The starting design was a 122-residue nanobody set against a surface formed mostly of strands on its target, the large ribosomal subunit protein eL33 from Thermoproteota.

Target sequence: MAETQIKVYTGVILGYRRGSNTQYERQMLIRVDGINSRSEASRLIGWRVAYRDKKGRVFKGKIVRVHGNKGVVIAVFDPPLPGQAIGDNVYIYPKGVILEF

Starting nanobody: QVQLQESGGGLVQPGGSLRLSCAASGYTSSNYLDNWVRQAPGEGREWVSGIFSSDGPKYYADSVKGRFTIARDNVKNTLYLLMDSLKSDDTAVYYCARSKDGNDVVSEDAYWGQGTQVTVSS

Predicted structure:
Amino acid sequence: MAETQIKVYTGVILGYRRGSNTQYERQMLIRVDGINSRSEASRLIGWRVAYRDKKGRVFKGKIVRVHGNKGVVIAVFDPPLPGQAIGDNVYIYPKGVILEF
Amino acid sequence: QVQLQESGGGLVQPGGSLRLSCAASGYTSSNYLDNWVRQAPGEGREWVSGIFSSDGPKYYADSVKGRFTIARDNVKNTLYLLMDSLKSDDTAVYYCARSKDGNDVVSEDAYWGQGTQVTVSS
Repeated sequence: MAETQIKVYTGVILGYRRGSNTQYERQMLIRVDGINSRSEASRLIGWRVAYRDKKGRVFKGKIVRVHGNKGVVIAVFDPPLPGQAIGDNVYIYPKGVILEF
Repeated sequence: QVQLQESGGGLVQPGGSLRLSCAASGYTSSNYLDNWVRQAPGEGREWVSGIFSSDGPKYYADSVKGRFTIARDNVKNTLYLLMDSLKSDDTAVYYCARSKDGNDVVSEDAYWGQGTQVTVSS
């Protein structure tokens, strides 16, 4: 049974990535539910992310790096997420899986 | 404990359609992932599609993209797989499976049904 296992995750959008005086408008910090370490989070690099807004519009992104040691990742979205997405749920899934809302 | 029972399998011709059902009974906590997994003769199991219990997305394997649709009826606690444009290599036993702790993982320790046979033959 194990050879066809699939994992998908939920997460919460925490905010935009920020530098000292810079906000990266396309880059979002995401806390991934059930992921609690940098090691676990690093396996998600390259995975796809999807967010649906209140009007039903779908935004897609890709996890590009790990942030910190507590299961937070950085995802790049194109187009960028609106600020109203902060605090909302997001869905994380591997490449090769087709997501539909 | 959760119990799952599949139904709706059968013999169909290539290009045909079929609807599978998975009736669930028993207690499940809040959010969980329901899945269809299939096993062809002599093959390992292949994940086909998944859906969260709450209002969330549907997930599909690339091999069934555009042909299969997963759905839930939360009132009836029933999972469906609508299969269109069936091909001979869709022939398999189809199982439904539910994650145990409402997380985002399908594993060997999920709740599993007994399976329903789908045969696509000209």

Every structure and effect on binding described here was computed rather than measured. Residues are numbered sequentially along each chain, not by an antibody scheme, and belong to the nanobody unless assigned to the target.

CDR2 laid F52, P57 and Y59 across a largely hydrophobic patch that included target V8, Y91, Y93, V97 and L99. K58 and Y60 formed backbone hydrogen bonds with target E100 and I98, respectively. Framework W47 rested against target I6 and V97, while CDR3 reached target K7.

The first design carried D104R+V105M in CDR3, where D104 had only grazed target I6, K7 and V8, and V105 had leaned on target K7. The pair was predicted to boost binding and became the parent sequence, the base for further mutations. R104 made a backbone hydrogen bond with target V8 and lay against target Y9, while M105 kept the contact with target K7. Closer pairing with this stretch of backbone probably helped, though neither mutation was tested alone.

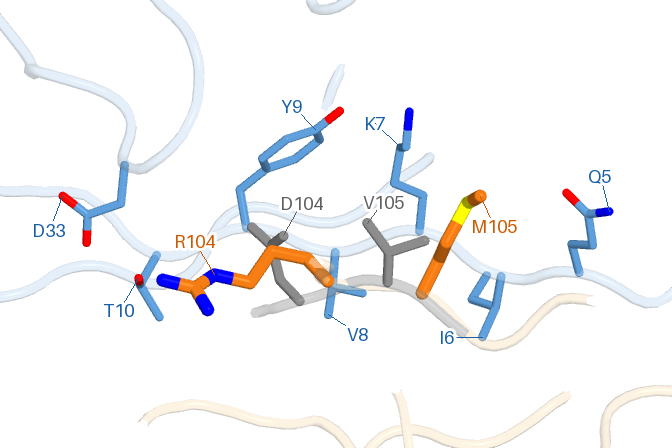
D104R+V105M is shown with old side chains in gray, new ones in orange, and target residues, including K7, V8 and Y9, in blue. Here and below, any dashes link polar atoms that lie close in one sampled model; the text follows the consensus of the predictions, so the two can differ.

K58E reversed the charge of a CDR2 residue whose backbone bonded to target E100. It was predicted to diminish binding and was dropped. The hydrogen bond survived, but the new carboxylate sat near that of target E100, suggesting repulsion.

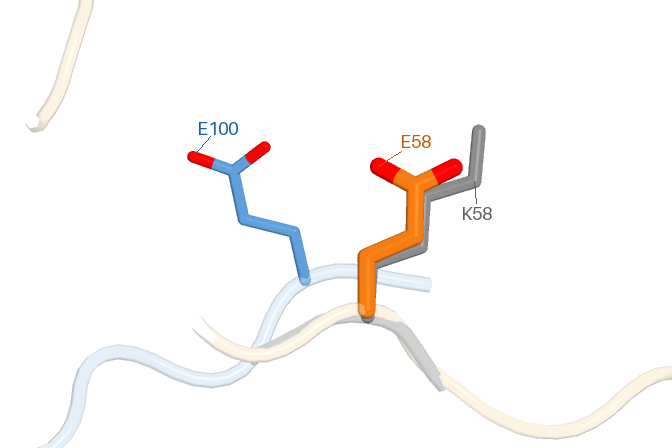
K58E is shown beside target E100.

M105T put a short, polar side chain where methionine had touched target K7. Predicted binding was essentially unchanged, and the parent sequence stayed. Threonine touched the same lysine, so this contact apparently did not require methionine's length.

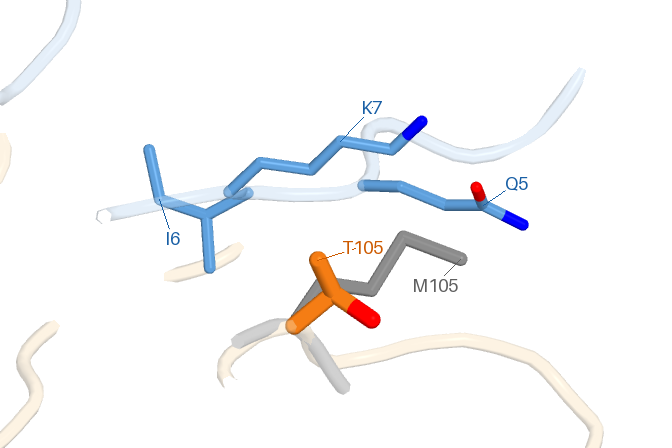
M105T is shown with target Q5, I6 and K7.

P57Y+R104H altered both loops. P57 had nestled against target Y91, L99 and F101, while R104 had engaged target V8 and Y9. This design was predicted to diminish binding sharply and was discarded. It could not be placed reliably on the target, leaving no contacts to interpret, although tyrosine may have been too bulky for the proline's site.

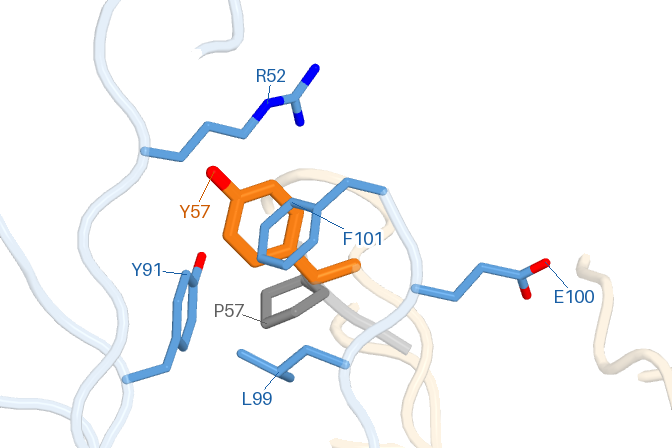
P57Y is shown with target Y91, L99 and F101.

P57V+R104D changed the same two contact residues to valine and aspartate. Together they were predicted to diminish binding, and the parent sequence was retained. V57 kept all of proline's partners, whereas D104 traded arginine's contacts for a salt bridge with target K7. D55 and N103 also gained hydrogen bonds to target Y91 and V8, respectively. These apparently favorable contacts did not readily explain the decline.

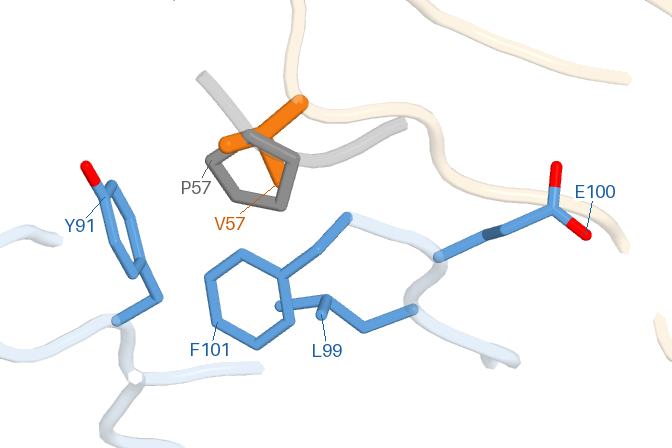
P57V is shown among target Y91, L99, E100 and F101.

The next design combined G56Y+P57L+Y59F+M105R. G56 had skimmed target Y91, P57 had met target Y91, L99 and F101, Y59 had covered target V8, Y93, V97 and L99, and M105 had touched target K7. Binding was predicted to diminish greatly, so none was kept. L57 and F59 preserved their partners and Y56 only brushed target E100, but R105 brought a positive charge close to target K7, and V106 lost its backbone bond to target I6. Repulsion may have unsettled CDR3, though the four effects could not be separated.

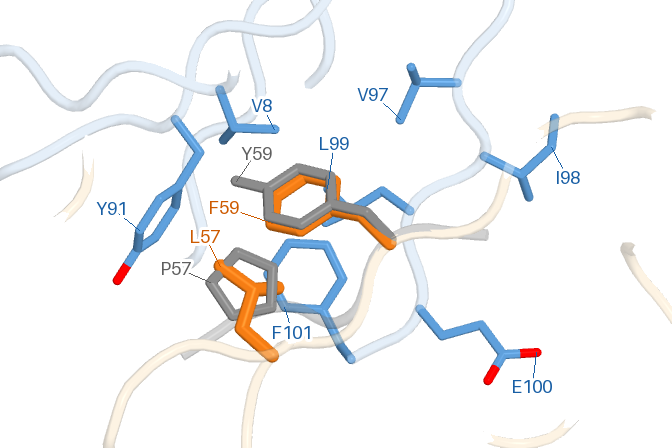
Y59F+P57L is shown with target V8, Y91, V97, L99 and F101.

K58P+V106F replaced two residues that made backbone bonds, to target E100 and I6 respectively. The combination was predicted to diminish binding severely and was set aside. P58 retained its bond, but F106 did not, and merely skirted target T4, Q5 and I6. Y59 also lost touch with target Y93. A rigid proline and a bulky ring may each have disturbed how the loops lay.

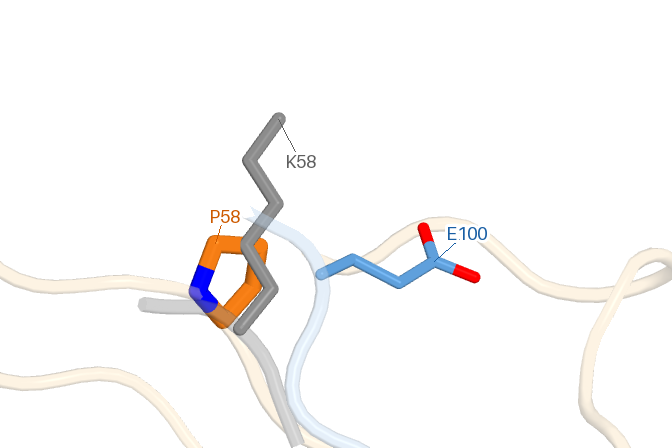
K58P is shown next to target E100.

In F52R+Y59W, both mutations fell on CDR2 aromatics: F52 had contacted target V8 and T10, and Y59 the hydrophobic patch. The prediction was for greatly diminished binding, and the parent sequence stood. R52 lay against target Y91, while W59 kept target V8, V97 and L99 but missed target Y93. CDR3 gained a backbone bond from N103 to target V8 and lost the one from V106 to target I6, suggesting a shift in the overall fit.

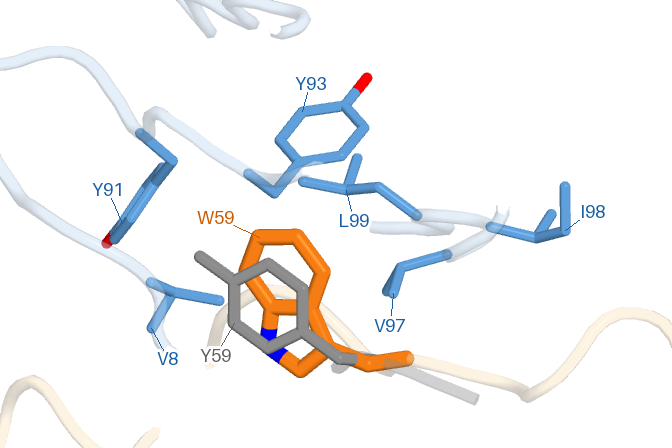
Y59W is shown with target V8, Y93, V97 and L99.

F52E+Y59S exchanged those same two rings, both neighbors of target V8, for an acid and a small polar residue. This too was predicted to diminish binding steeply and was rejected. No dependable bound arrangement emerged, plausibly because too little nonpolar surface remained to cover the patch.

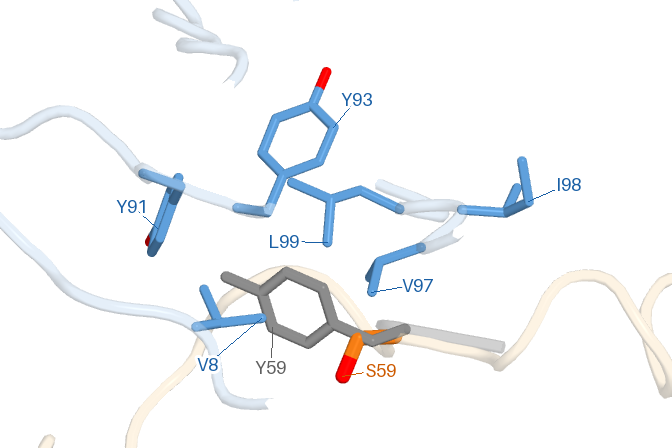
Y59S is shown with target V8, Y93, V97 and L99.

F52R alone replaced the ring that had rested on target V8 and T10. It was predicted to boost binding and entered the parent sequence. Arginine contacted target T10 and Y91, its long side chain perhaps bridging the two strands better. The result also implicated Y59W in the earlier decline, since that mutation was the only difference between the two designs.

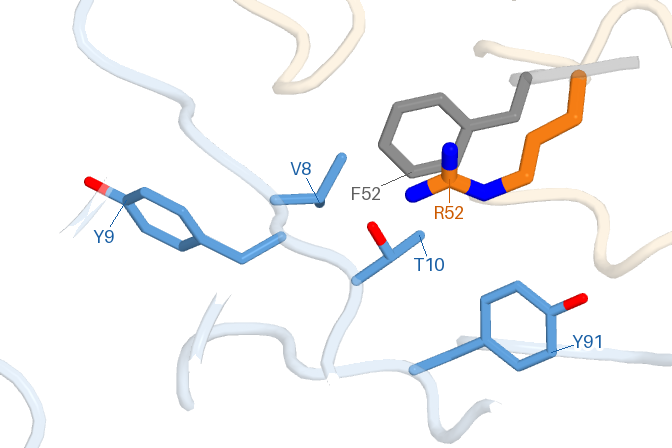
F52R is shown with target V8, Y9, T10 and Y91.

Y59L+M105Y changed the tyrosine on the hydrophobic patch and a methionine that now touched target I6 and K7. Predicted binding diminished markedly, and neither mutation was carried forward. Y105 met target Q5 and I6 and bonded to the latter's backbone, but L59 failed to reach target Y93, and R52 lost contact with target Y91. Leucine probably could not fill the space of the flat aromatic ring, although Y105 may have contributed.

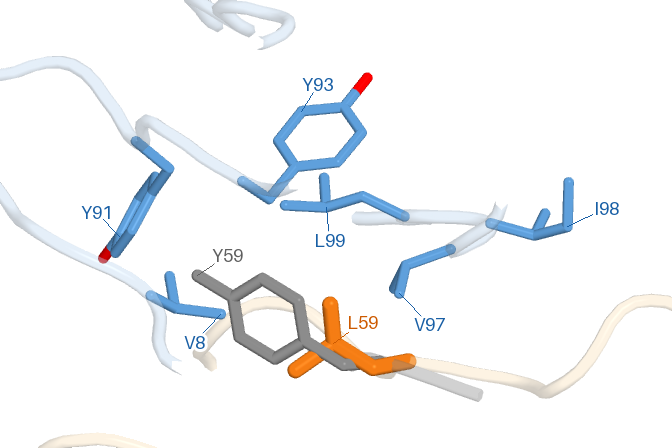
Y59L is shown with target V8, Y91, Y93, V97 and L99.

L33M+S54D+P57V+V106S spanned all three CDRs. L33 had touched target V8, S54 had lacked a consistent partner, P57 had met target Y91, L99 and F101, and V106 by now only grazed target I6. The set was predicted to boost binding and became the new parent sequence. V57 preserved proline's contacts, M33 and S106 touched the target only lightly, and D54 remained unengaged. The gains lay elsewhere: D55 settled against target Y91 and hydrogen-bonded to it as R52 drew away, and N103 closed on target V8. The mutations may therefore have acted by repositioning their neighbors, with no single one clearly responsible.

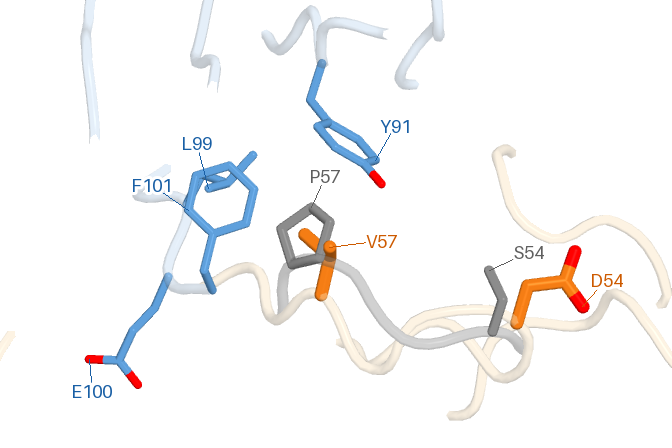
P57V+S54D is shown with target Y91, L99, E100 and F101.

D55L+K58Y+R104W+S107L made four polar positions more hydrophobic. D55 had bonded to target Y91, K58 to target E100, and S107 to target E3 and Q5, while R104 lay along target K7. The design was predicted to diminish binding strongly and was not adopted. Y58 kept its backbone bond and reached target F101, and W104 stayed on target K7, but both leucines lost the hydrogen bonds of the residues they replaced. The added bulk apparently could not compensate.

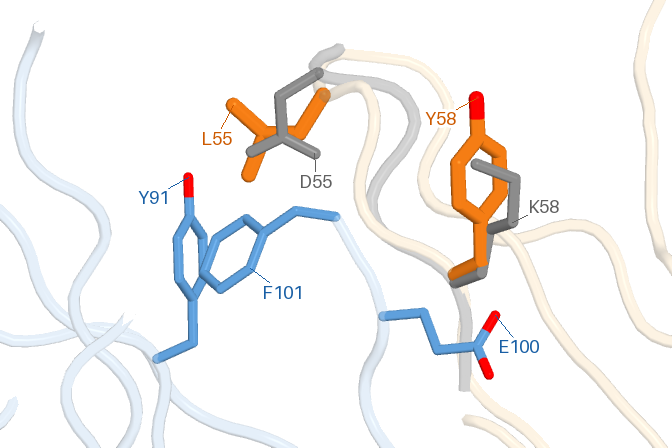
K58Y+D55L is shown with target Y91, E100 and F101.

E108S removed a CDR3 charge that had only glancing contact with target E3. It left predicted binding about level, so E108 stayed. Serine was just as peripheral, suggesting that any repulsion between the two glutamates had mattered little.

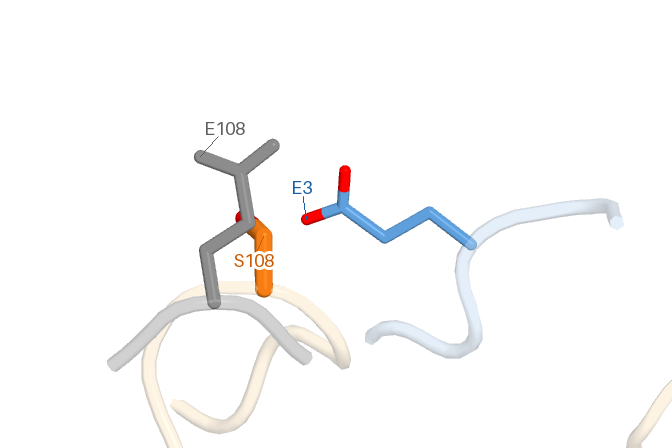
E108S is shown near target E3.

D55F+Y59V+R104Q+M105T altered the partners of target Y91, the hydrophobic patch and target K7, along with M105, whose backbone now paired with target Q5 and I6. Binding was predicted to diminish substantially, leaving the parent sequence in place. F55 made no lasting contact, V59 missed target Y93, Q104 stayed on target K7, and T105 bonded only to target I6. R52 regained target Y91, but N103 lost its close fit against target V8 and S107 its bond to target Q5. Losses across both loops probably added up.

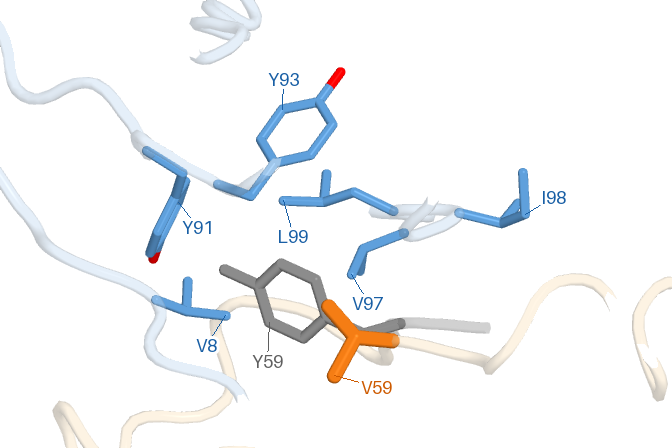
Y59V is shown with target V8, Y93, V97 and L99.

M33V+R52F+R104D+S106V restored three starting residues and placed valine in CDR1. R104 had lain against target K7, whereas the others had made only faint contacts: M33 near target V8, R52 near target T10 and Y91, and S106 near target T4. The design was predicted to diminish binding drastically and was abandoned. Its position on the target was too uncertain to reveal a cause, though the result agreed with the earlier preference for arginine over phenylalanine at position 52.

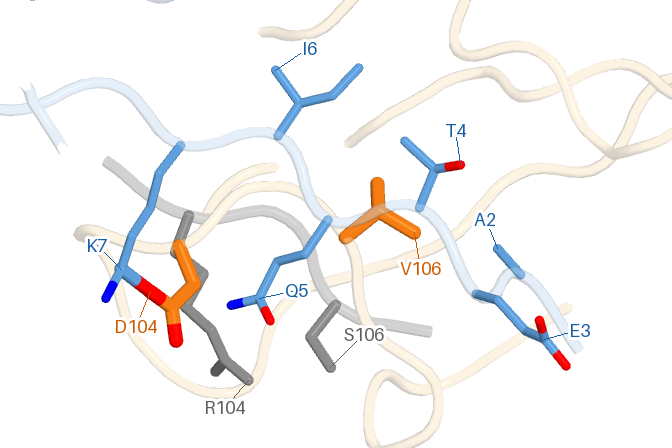
R104D+S106V is shown with target residues A2 through K7.

In N35Q+R52N+D55E+N103E, every replacement was polar. N35 had brushed target I6 and R52 target T10 and Y91, while D55 and N103 had hydrogen-bonded to target Y91 and V8, respectively. These mutations were predicted to diminish binding greatly and were not kept. Q35 gained a bond to target Q5 as S107 lost its own, N52 scarcely reached target Y91, and neither glutamate preserved its predecessor's bond. Side-chain length and geometry seemed to matter more than polarity alone.

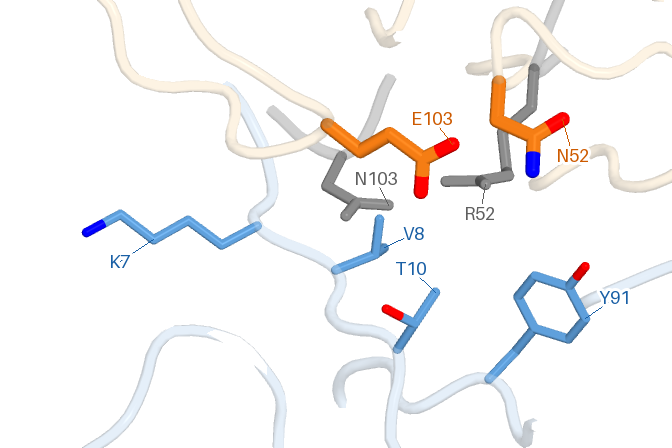
N103E+R52N is shown with target K7, V8, T10 and Y91.

The best design overall thus carried L33M+F52R+S54D+P57V+D104R+V105M+V106S. Together these were predicted to boost binding greatly over the start, with a confidently modelled interface.

Final nanobody: QVQLQESGGGLVQPGGSLRLSCAASGYTSSNYMDNWVRQAPGEGREWVSGIRSDDGVKYYADSVKGRFTIARDNVKNTLYLLMDSLKSDDTAVYYCARSKDGNRMSSEDAYWGQGTQVTVSS

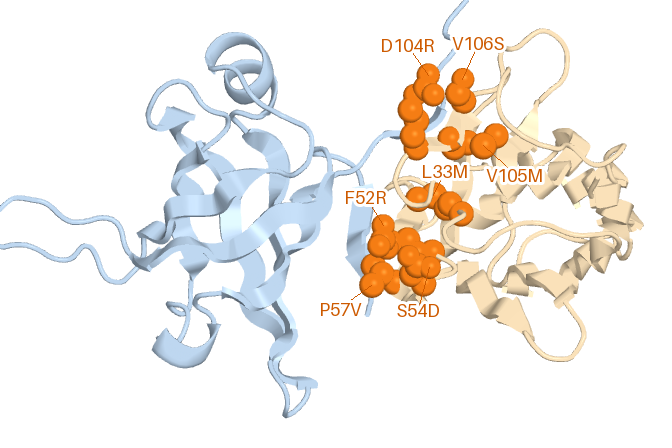
The whole final complex is shown with the target in pale blue, the nanobody in pale orange, and side chains that differ from the start as orange spheres.

For this target, the predictions favored a binder that paired with two stretches of backbone and covered the hydrophobic surface between them. K58, Y60 and D62 bonded to target E100, I98 and G96, while N103, M105 and S107 followed target V8, I6, Q5 and E3. W47 and Y59 supplied aromatic cover, and compact valine or proline fitted position 57. Every design that replaced Y59 fared much worse, although each carried other mutations. Among polar residues, the predictions favored arginine at 52 and, less directly, aspartate at 55 for target Y91, asparagine at 103, arginine at 104 and serine at 107 for target Q5. Threonine at 105 and serine at 108 were each tolerated when tried alone.

The predictions argued against an acid at 58 beside target E100. With less certainty, because the mutations came in groups, they also argued against a positive charge at 105 beside target K7, large rings at 57 or 106, and hydrophobic replacements for the hydrogen-bonding side chains at 55 and 107.